# Editing an antibody Fv against a bacterial DUF2958 domain-containing protein

Target sequence: MKLMTKELEKRFAEVGDQSQSSNPLIIAKFFAPSHSATWYATELDVENSICFGYVTGLAFDEWGTFSITELESLQLPFGLHVERDRFFKEIRFKELIKEQDIDLEHY

Starting Fv, with each chain numbered sequentially: VH: EVQLVESGGGLVQPGGSLRLSCAASGFTFSDYAMTWVRQAPGKGLEWVSVIWTLGLTTYADSVKGRFTISRHNSKNTLFLQMNSLRAEDTAVYYCARRDSRTGLDVWGQGTTVTVSS VL: DIQMTQSPSSLSASVGDRVTITCRASQSIRNFLNWYQQKPGKAPKLLIFAASKLQTGAPSRFSGSGSGTDFTLTISSLQPEDFATYYCQQRFSFTAWTFGQGTKLEIK

This is the structural model for those sequences.
Amino acid sequence: MKLMTKELEKRFAEVGDQSQSSNPLIIAKFFAPSHSATWYATELDVENSICFGYVTGLAFDEWGTFSITELESLQLPFGLHVERDRFFKEIRFKELIKEQDIDLEHY
Amino acid sequence: EVQLVESGGGLVQPGGSLRLSCAASGFTFSDYAMTWVRQAPGKGLEWVSVIWTLGLTTYADSVKGRFTISRHNSKNTLFLQMNSLRAEDTAVYYCARRDSRTGLDVWGQGTTVTVSS
Amino acid sequence: DIQMTQSPSSLSASVGDRVTITCRASQSIRNFLNWYQQKPGKAPKLLIFAASKLQTGAPSRFSGSGSGTDFTLTISSLQPEDFATYYCQQRFSFTAWTFGQGTKLEIK
Repeated sequence: MKLMTKELEKRFAEVGDQSQSSNPLIIAKFFAPSHSATWYATELDVENSICFGYVTGLAFDEWGTFSITELESLQLPFGLHVERDRFFKEIRFKELIKEQDIDLEHY
Repeated sequence: EVQLVESGGGLVQPGGSLRLSCAASGFTFSDYAMTWVRQAPGKGLEWVSVIWTLGLTTYADSVKGRFTISRHNSKNTLFLQMNSLRAEDTAVYYCARRDSRTGLDVWGQGTTVTVSS
Repeated sequence: DIQMTQSPSSLSASVGDRVTITCRASQSIRNFLNWYQQKPGKAPKLLIFAASKLQTGAPSRFSGSGSGTDFTLTISSLQPEDFATYYCQQRFSFTAWTFGQGTKLEIK
């Protein structure tokens, strides 16, 4: 499945560099079906198909860059692939953490 | 105590194969990404491959298509299958635990691979 | 891949000296920079993470600074046990962590 669209590329370009923000806008969400892994993208290097963002559900939650082409190539169990959340609405990082913290209150 | 112990190194001819193992203990192995890093004699550190808990893998360009990283979570064991070995693959191979907040925070003592005629 | 270049390749210094080692990234890696120490015949050991945070168990004479592309490791008062090779490493790329070529520190 193609994870990036021209519409998303345009939106990432409009928002631009967020490296100085403590509360960046999350523009896109990618997820592994039947698994907890989720990639929240805040910035895109369109020439190299690399995002910067926040990754949850692998081991520890962490910031970093990830390759869109590598995510598209992942072979998950049962023939599944990483998908783009087509219903995702942009959200600030600190608001995302509140929603996620509520979901994980009793770990 | 947290430990990583590599094994499986040895002398092999060019074009040959070896499988390295890394036995982990003292932590919940299945919670961590695991990494292979190598060091050629007298040279610096070179990242080789990483494997994540859901089976996501990545490789350095120098080993893509020849090396395969894998893990057996129930046995706390990391593997590196090395095929089509070349002289430039000669190195000490370290396994390392990736702590996502800090870095490669636990290393094994390494196993030596020598590729020579 | 993000290239990491260390300088100098080697240096000699006396016990008690202040030593500075630099690392340059080929593109901004923000503060996603680690320093490792490797003594002869031993595995590397994490010293500094996030450019400036001291790893648990590392001596307080080690410090790191920098952000973006230029980073510095400083040893405030060199000790005999600091004879080692030091490597920087970027962790900005989630899937391809590259190392600098190393800086060998000799104690005189």

All structures and binding changes here are computed predictions, not measurements.

## Step 1

Does light-chain F94G make predicted binding tighter, looser or the same?

Looser. F94 lies against target V55, E62, G64 and F66 and shares a backbone hydrogen bond with T65. The variant cannot be placed reliably, probably because glycine removes that packing and makes the loop more flexible. The starting design remains the parent.

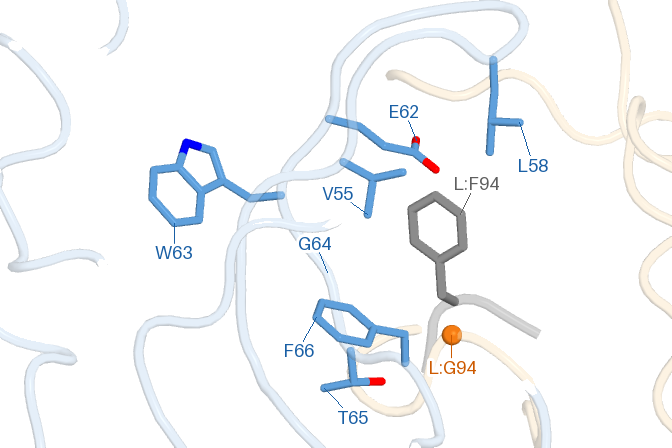
Light-chain F94G near target V55, T65 and F66, with the old side chain gray, the new residue orange and the target blue. Each close-up shows one of several predicted models, with close polar atoms joined by dashes; the text counts only contacts that most of the models share.

## Step 2

Is heavy-chain Y32V predicted to outperform the parent at binding?

No, it underperforms and is dropped. Y32, in CDR-H1, rests against target F60. Valine's position is uncertain, but it may be too short to replace the ring.

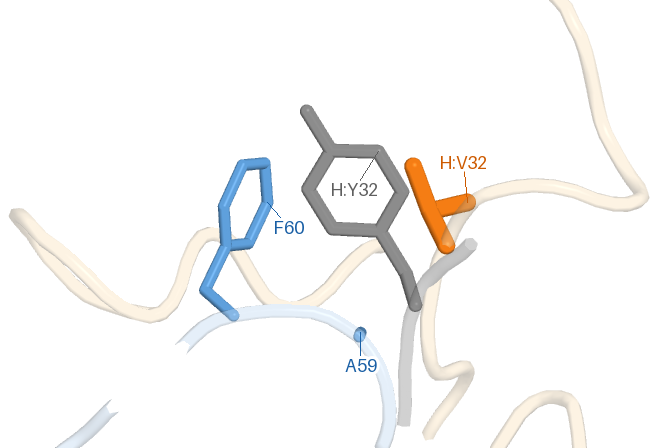
Heavy-chain Y32V beside target A59 and F60.

## Step 3

Do heavy-chain L54I, L56R and D99N give a better, worse or equivalent predicted binder?

A far worse one, so the parent stays. L54 packs against target H35, while L56 and D99 only graze target L74 and F60, respectively. Arginine may suit these nonpolar surroundings poorly, but with combined edits and no dependable structure, the cause is unresolved.

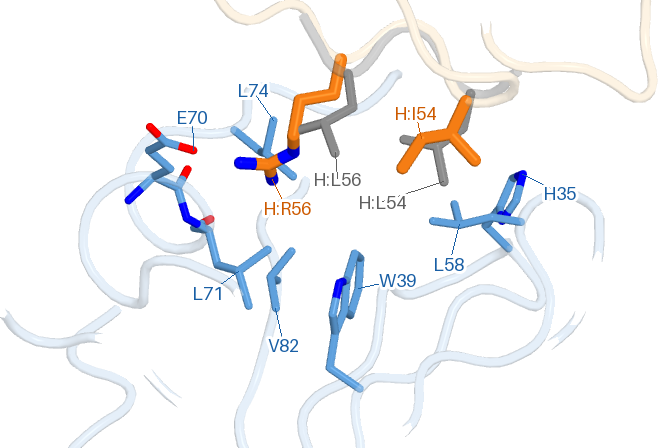
Heavy-chain L54I and L56R, overlaid on the parent's pose near target H35, L58 and L74.

## Step 4

With heavy-chain L54I and S100A plus light-chain R30S, is modelled binding tighter, looser or unchanged?

Much looser, and the edits are discarded. Heavy-chain L54 meets target H35, and S100 meets target F60 and E62. Light-chain R30 touches target S19 and F52 and forms a salt bridge with E43. Serine cannot keep that bridge, one plausible contributor.

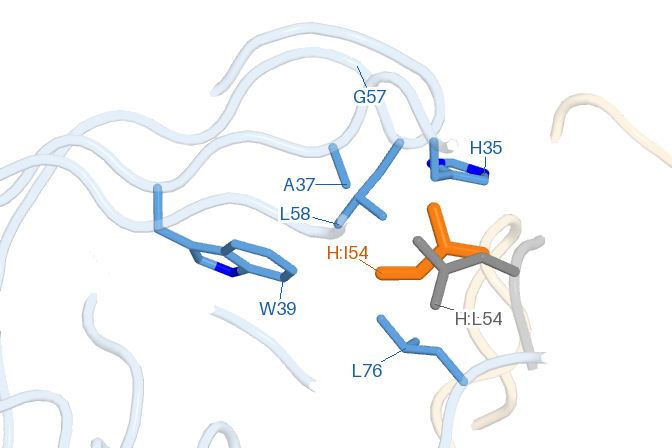
Heavy-chain L54I, overlaid on the parent's pose near target H35, A37 and L58.

## Step 5

Are light-chain R30Y and F92R together expected to outperform the parent?

No, they fall far short and are dropped. Tyrosine lacks the charge that pairs R30 with target E43. F92 packs against target F52 and T65, its backbone hydrogen-bonding to the latter, so arginine brings charge to an aromatic contact. Either edit could be responsible.

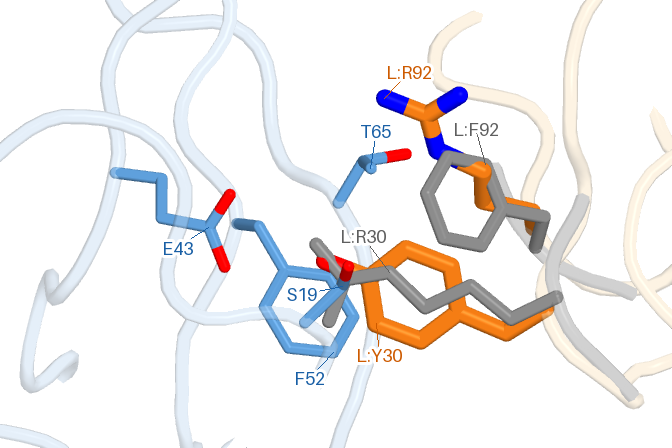
Light-chain R30Y and F92R, overlaid on the parent's pose near target E43, F52 and T65.

## Step 6

Is heavy-chain S100Y a better, worse or equivalent predicted binder?

Worse, so serine stays. This small CDR-H3 residue sits against target F60 and E62. Tyrosine may crowd them, though no trustworthy pose confirms it.

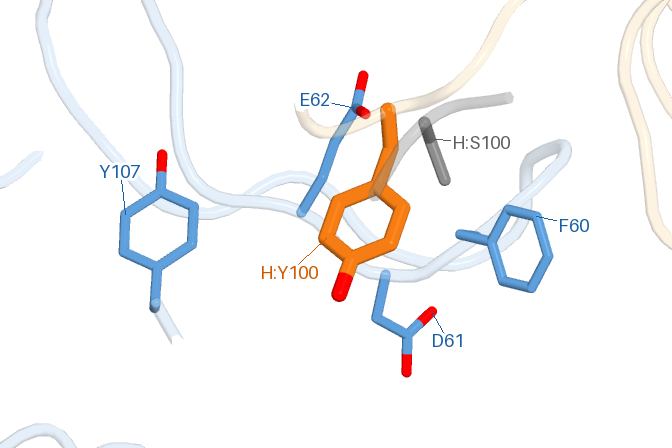
Heavy-chain S100Y near target F60, D61 and E62.

## Step 7

What is the verdict on heavy-chain L54M: tighter, looser or the same predicted binding?

About the same, and leucine is retained. Methionine keeps the contact with target H35 and also reaches A37 and L58, while light-chain F94 loses touch with target F66. The gains and loss may cancel.

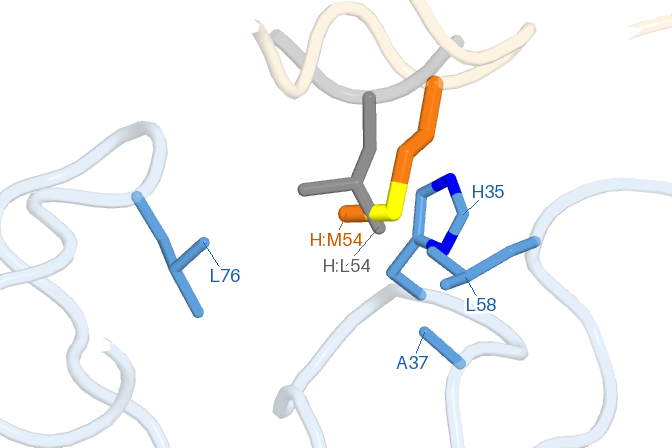
Heavy-chain L54M beside target H35, A37 and L58.

## Step 8

Do heavy-chain T58L and S100E with light-chain R30S and F32Y beat the parent's predicted binding?

No, they do far worse, and none is kept. Heavy-chain T58 only brushes target E70, whereas light-chain F32 packs against target F52 and W63. Charge may matter: S100E puts an acid near target E62, and R30S removes the partner of target E43. Neither effect is isolated.

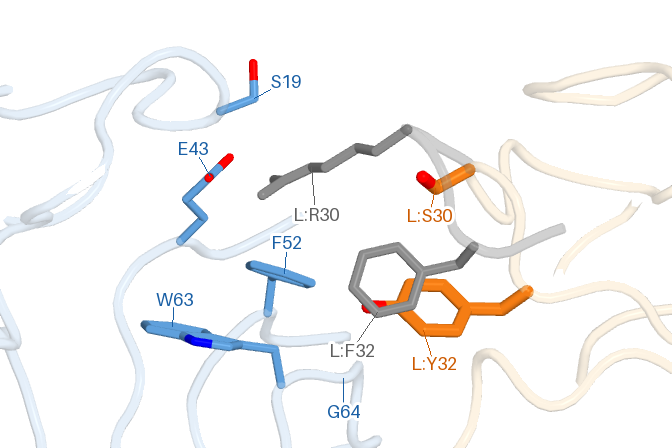
Light-chain F32Y and R30S near target E43, F52 and W63.

## Step 9

How does heavy-chain S100I rate as a predicted binder: better, worse or equivalent?

Far worse, so the parent stands. Serine fits beside target F60 and E62, but the isoleucine variant finds no convincing placement. Together with tyrosine, this suggests limited room, with branching near the backbone perhaps especially awkward.

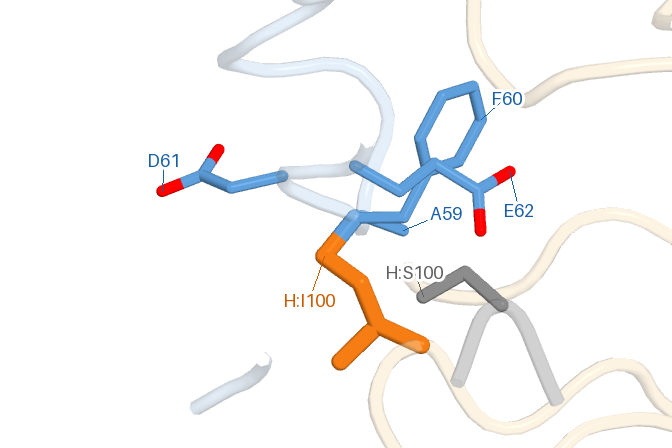
Heavy-chain S100I near target F60, D61 and E62.

## Step 10

Do heavy-chain T53Y and light-chain F92Q tighten, loosen or preserve computed binding?

They loosen it and are set aside. T53 hydrogen-bonds to the backbone of target L58, and F92 lies against target F52 and T65. Tyrosine's bulk or the loss of the phenyl ring could each contribute.

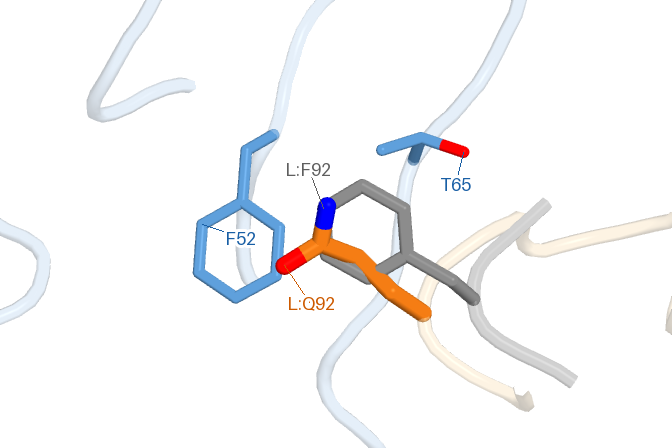
Light-chain F92Q beside target F52 and T65.

## Step 11

Is the variant with heavy-chain L56W and R101H predicted to outperform the parent?

Yes, and it becomes the new parent. L56 only skims target L74, whereas the broad tryptophan ring reaches target L58, L71 and L74, a nonpolar patch. R101 has no consistent partner, but H101 packs against and hydrogen-bonds to target H106. Both edits add contacts, so either may supply the gain.

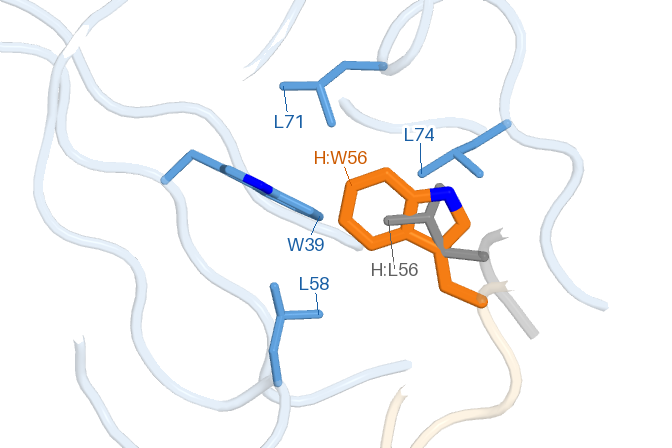
Heavy-chain L56W among target W39, L58, L71 and L74.

## Step 12

Does heavy-chain R98N yield a better, worse or equivalent predicted binder?

A far worse one, leaving the parent unchanged. R98 forms a salt bridge with target E62. Asparagine is shorter and neutral, and losing that attraction probably explains why no reliable pose emerges.

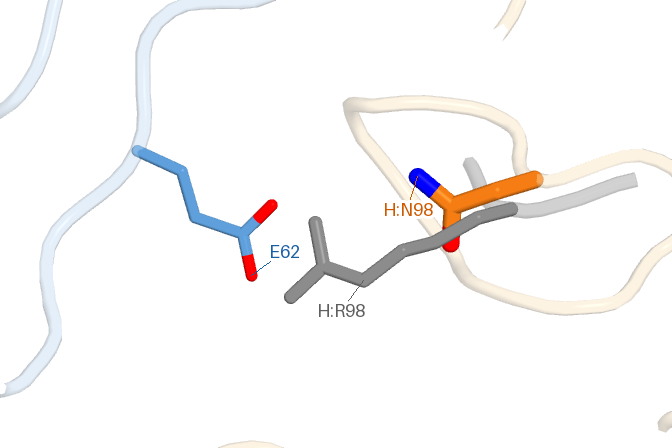
Heavy-chain R98N beside target E62.

## Step 13

With heavy-chain T53L and D99S plus light-chain S93Q and F94L, is predicted binding tighter, looser or the same?

Tighter, and all four carry forward. Heavy-chain L53 gives up threonine's hydrogen bond but still packs against target L58 and A59. Light-chain L94 covers target V55, E62, G64 and T65 and keeps the backbone bond, though it misses W63, which phenylalanine reaches. Unlike glycine, leucine seems to retain enough nonpolar bulk.

Before and after, heavy-chain position 99 lacks a steady contact and light-chain position 93 merely grazes target T65. The contacts do not explain the gain.

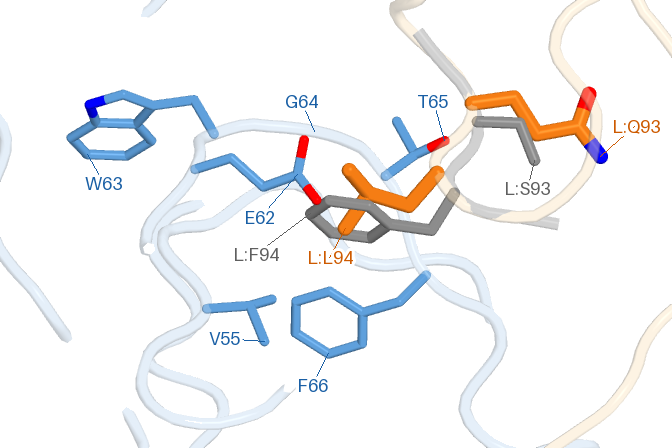
Light-chain F94L and S93Q near target V55, G64 and T65.

## Step 14

Are heavy-chain L53E and L54S with light-chain R30E and F32D expected to bind better than the parent?

No, they underperform badly and are rejected. The heavy-chain leucines together cover target H35, L58, A59 and L74, and light-chain F32 meets target F52 and W63. Polar replacements probably suit these surfaces poorly, while R30E may turn attraction to target E43 into repulsion.

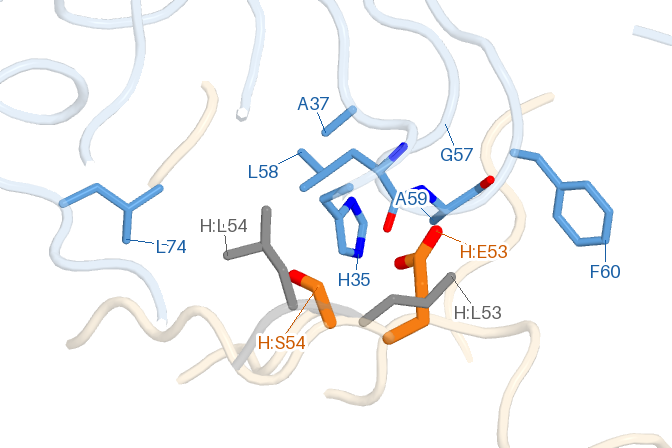
Heavy-chain L54S and L53E, overlaid on the parent's pose near target H35, L58 and A59.

## Step 15

Is heavy-chain W52V modelled as a better, worse or equivalent binder?

Better, and it joins the parent. Tryptophan touches target L58, while valine touches both L58 and F60. Heavy-chain W56 also gains a hydrogen bond to target E70. The smaller side chain may let CDR-H2 settle more snugly.

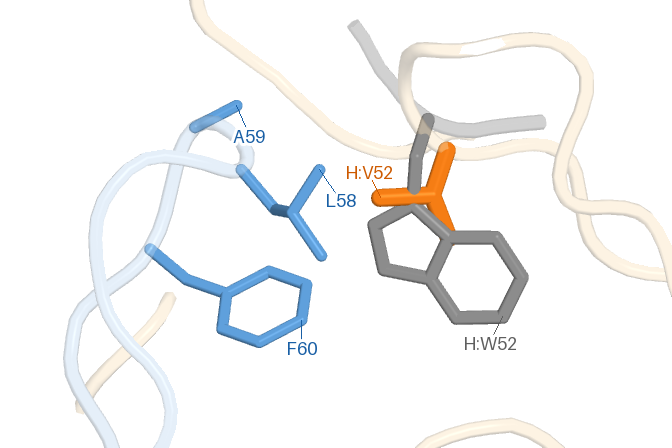
Heavy-chain W52V beside target L58, A59 and F60.

## Step 16

Do heavy-chain G55T and R98N with light-chain T95L make predicted binding tighter, looser or the same?

Tighter, and all three are kept. Light-chain position 95 goes from brushing target E70 to packing against F60. Heavy-chain N98 trades arginine's salt bridge and contact with target F60 for a hydrogen bond to E62. Heavy-chain position 55 shifts its faint contact from target L74 to Q75.

Elsewhere, heavy-chain H101 gains target D61, heavy-chain S100 loses target F60, and light-chain L94 loses target F66. R98N alone is very costly in step 12, so the accompanying or intervening edits probably compensate or change its setting.

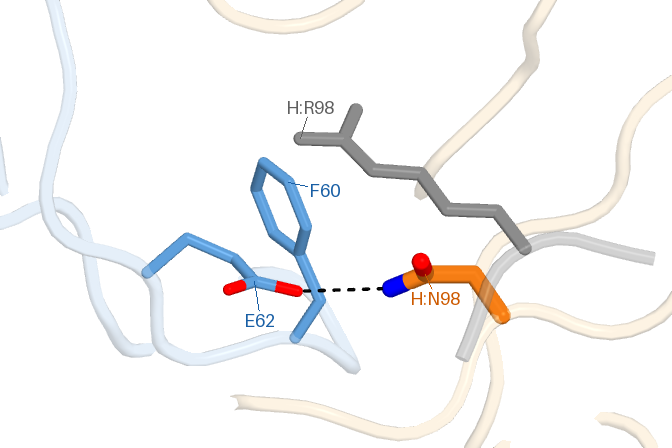
Heavy-chain R98N near target F60 and E62.

## What the predictions favor

Step 16 gives the best design, predicted to bind far better than the start: VH: EVQLVESGGGLVQPGGSLRLSCAASGFTFSDYAMTWVRQAPGKGLEWVSVIVLLTWTTYADSVKGRFTISRHNSKNTLFLQMNSLRAEDTAVYYCARNSSHTGLDVWGQGTTVTVSS VL: DIQMTQSPSSLSASVGDRVTITCRASQSIRNFLNWYQQKPGKAPKLLIFAASKLQTGAPSRFSGSGSGTDFTLTISSLQPEDFATYYCQQRFQLLAWTFGQGTKLEIK

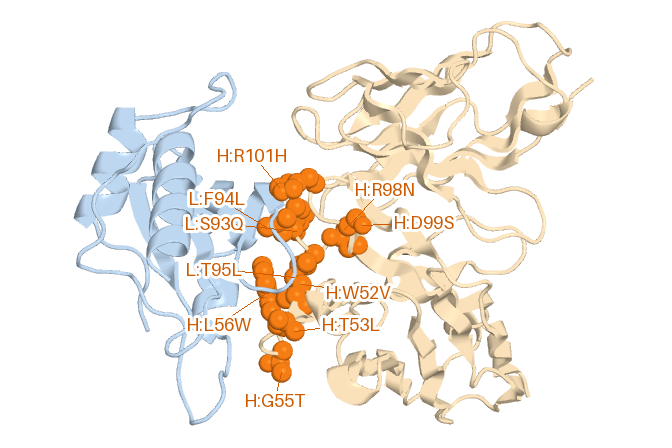
The final complex, with the target pale blue, the binder pale orange and side chains that differ from the start as orange spheres.

The predictions favor nonpolar cover over target L58, F60 and L74. Heavy-chain V52, L53, L54 and the large W56 supply it, along with light-chain L95 and W97. Heavy-chain position 54 also accepts methionine.

Target F52 and W63 are met by the aromatic light-chain F32, with F92 sharing target F52. The backbones of light-chain positions 92 and 94 bond to target T65, and position 94 suits a substantial hydrophobe, leucine or phenylalanine.

The target's acids take positive or hydrogen-bonding partners: light-chain R30 for E43, light-chain R91 and heavy-chain N98 for E62, and heavy-chain S100 and H101 for the backbone of D61.

The predictions disfavor bulk at heavy-chain position 100, valine at heavy-chain 32, glycine at light-chain 94, and heavy-chain R98N as a lone edit. Combined edits also argue, less conclusively, against replacing light-chain R30 or putting polar side chains on the nonpolar patches.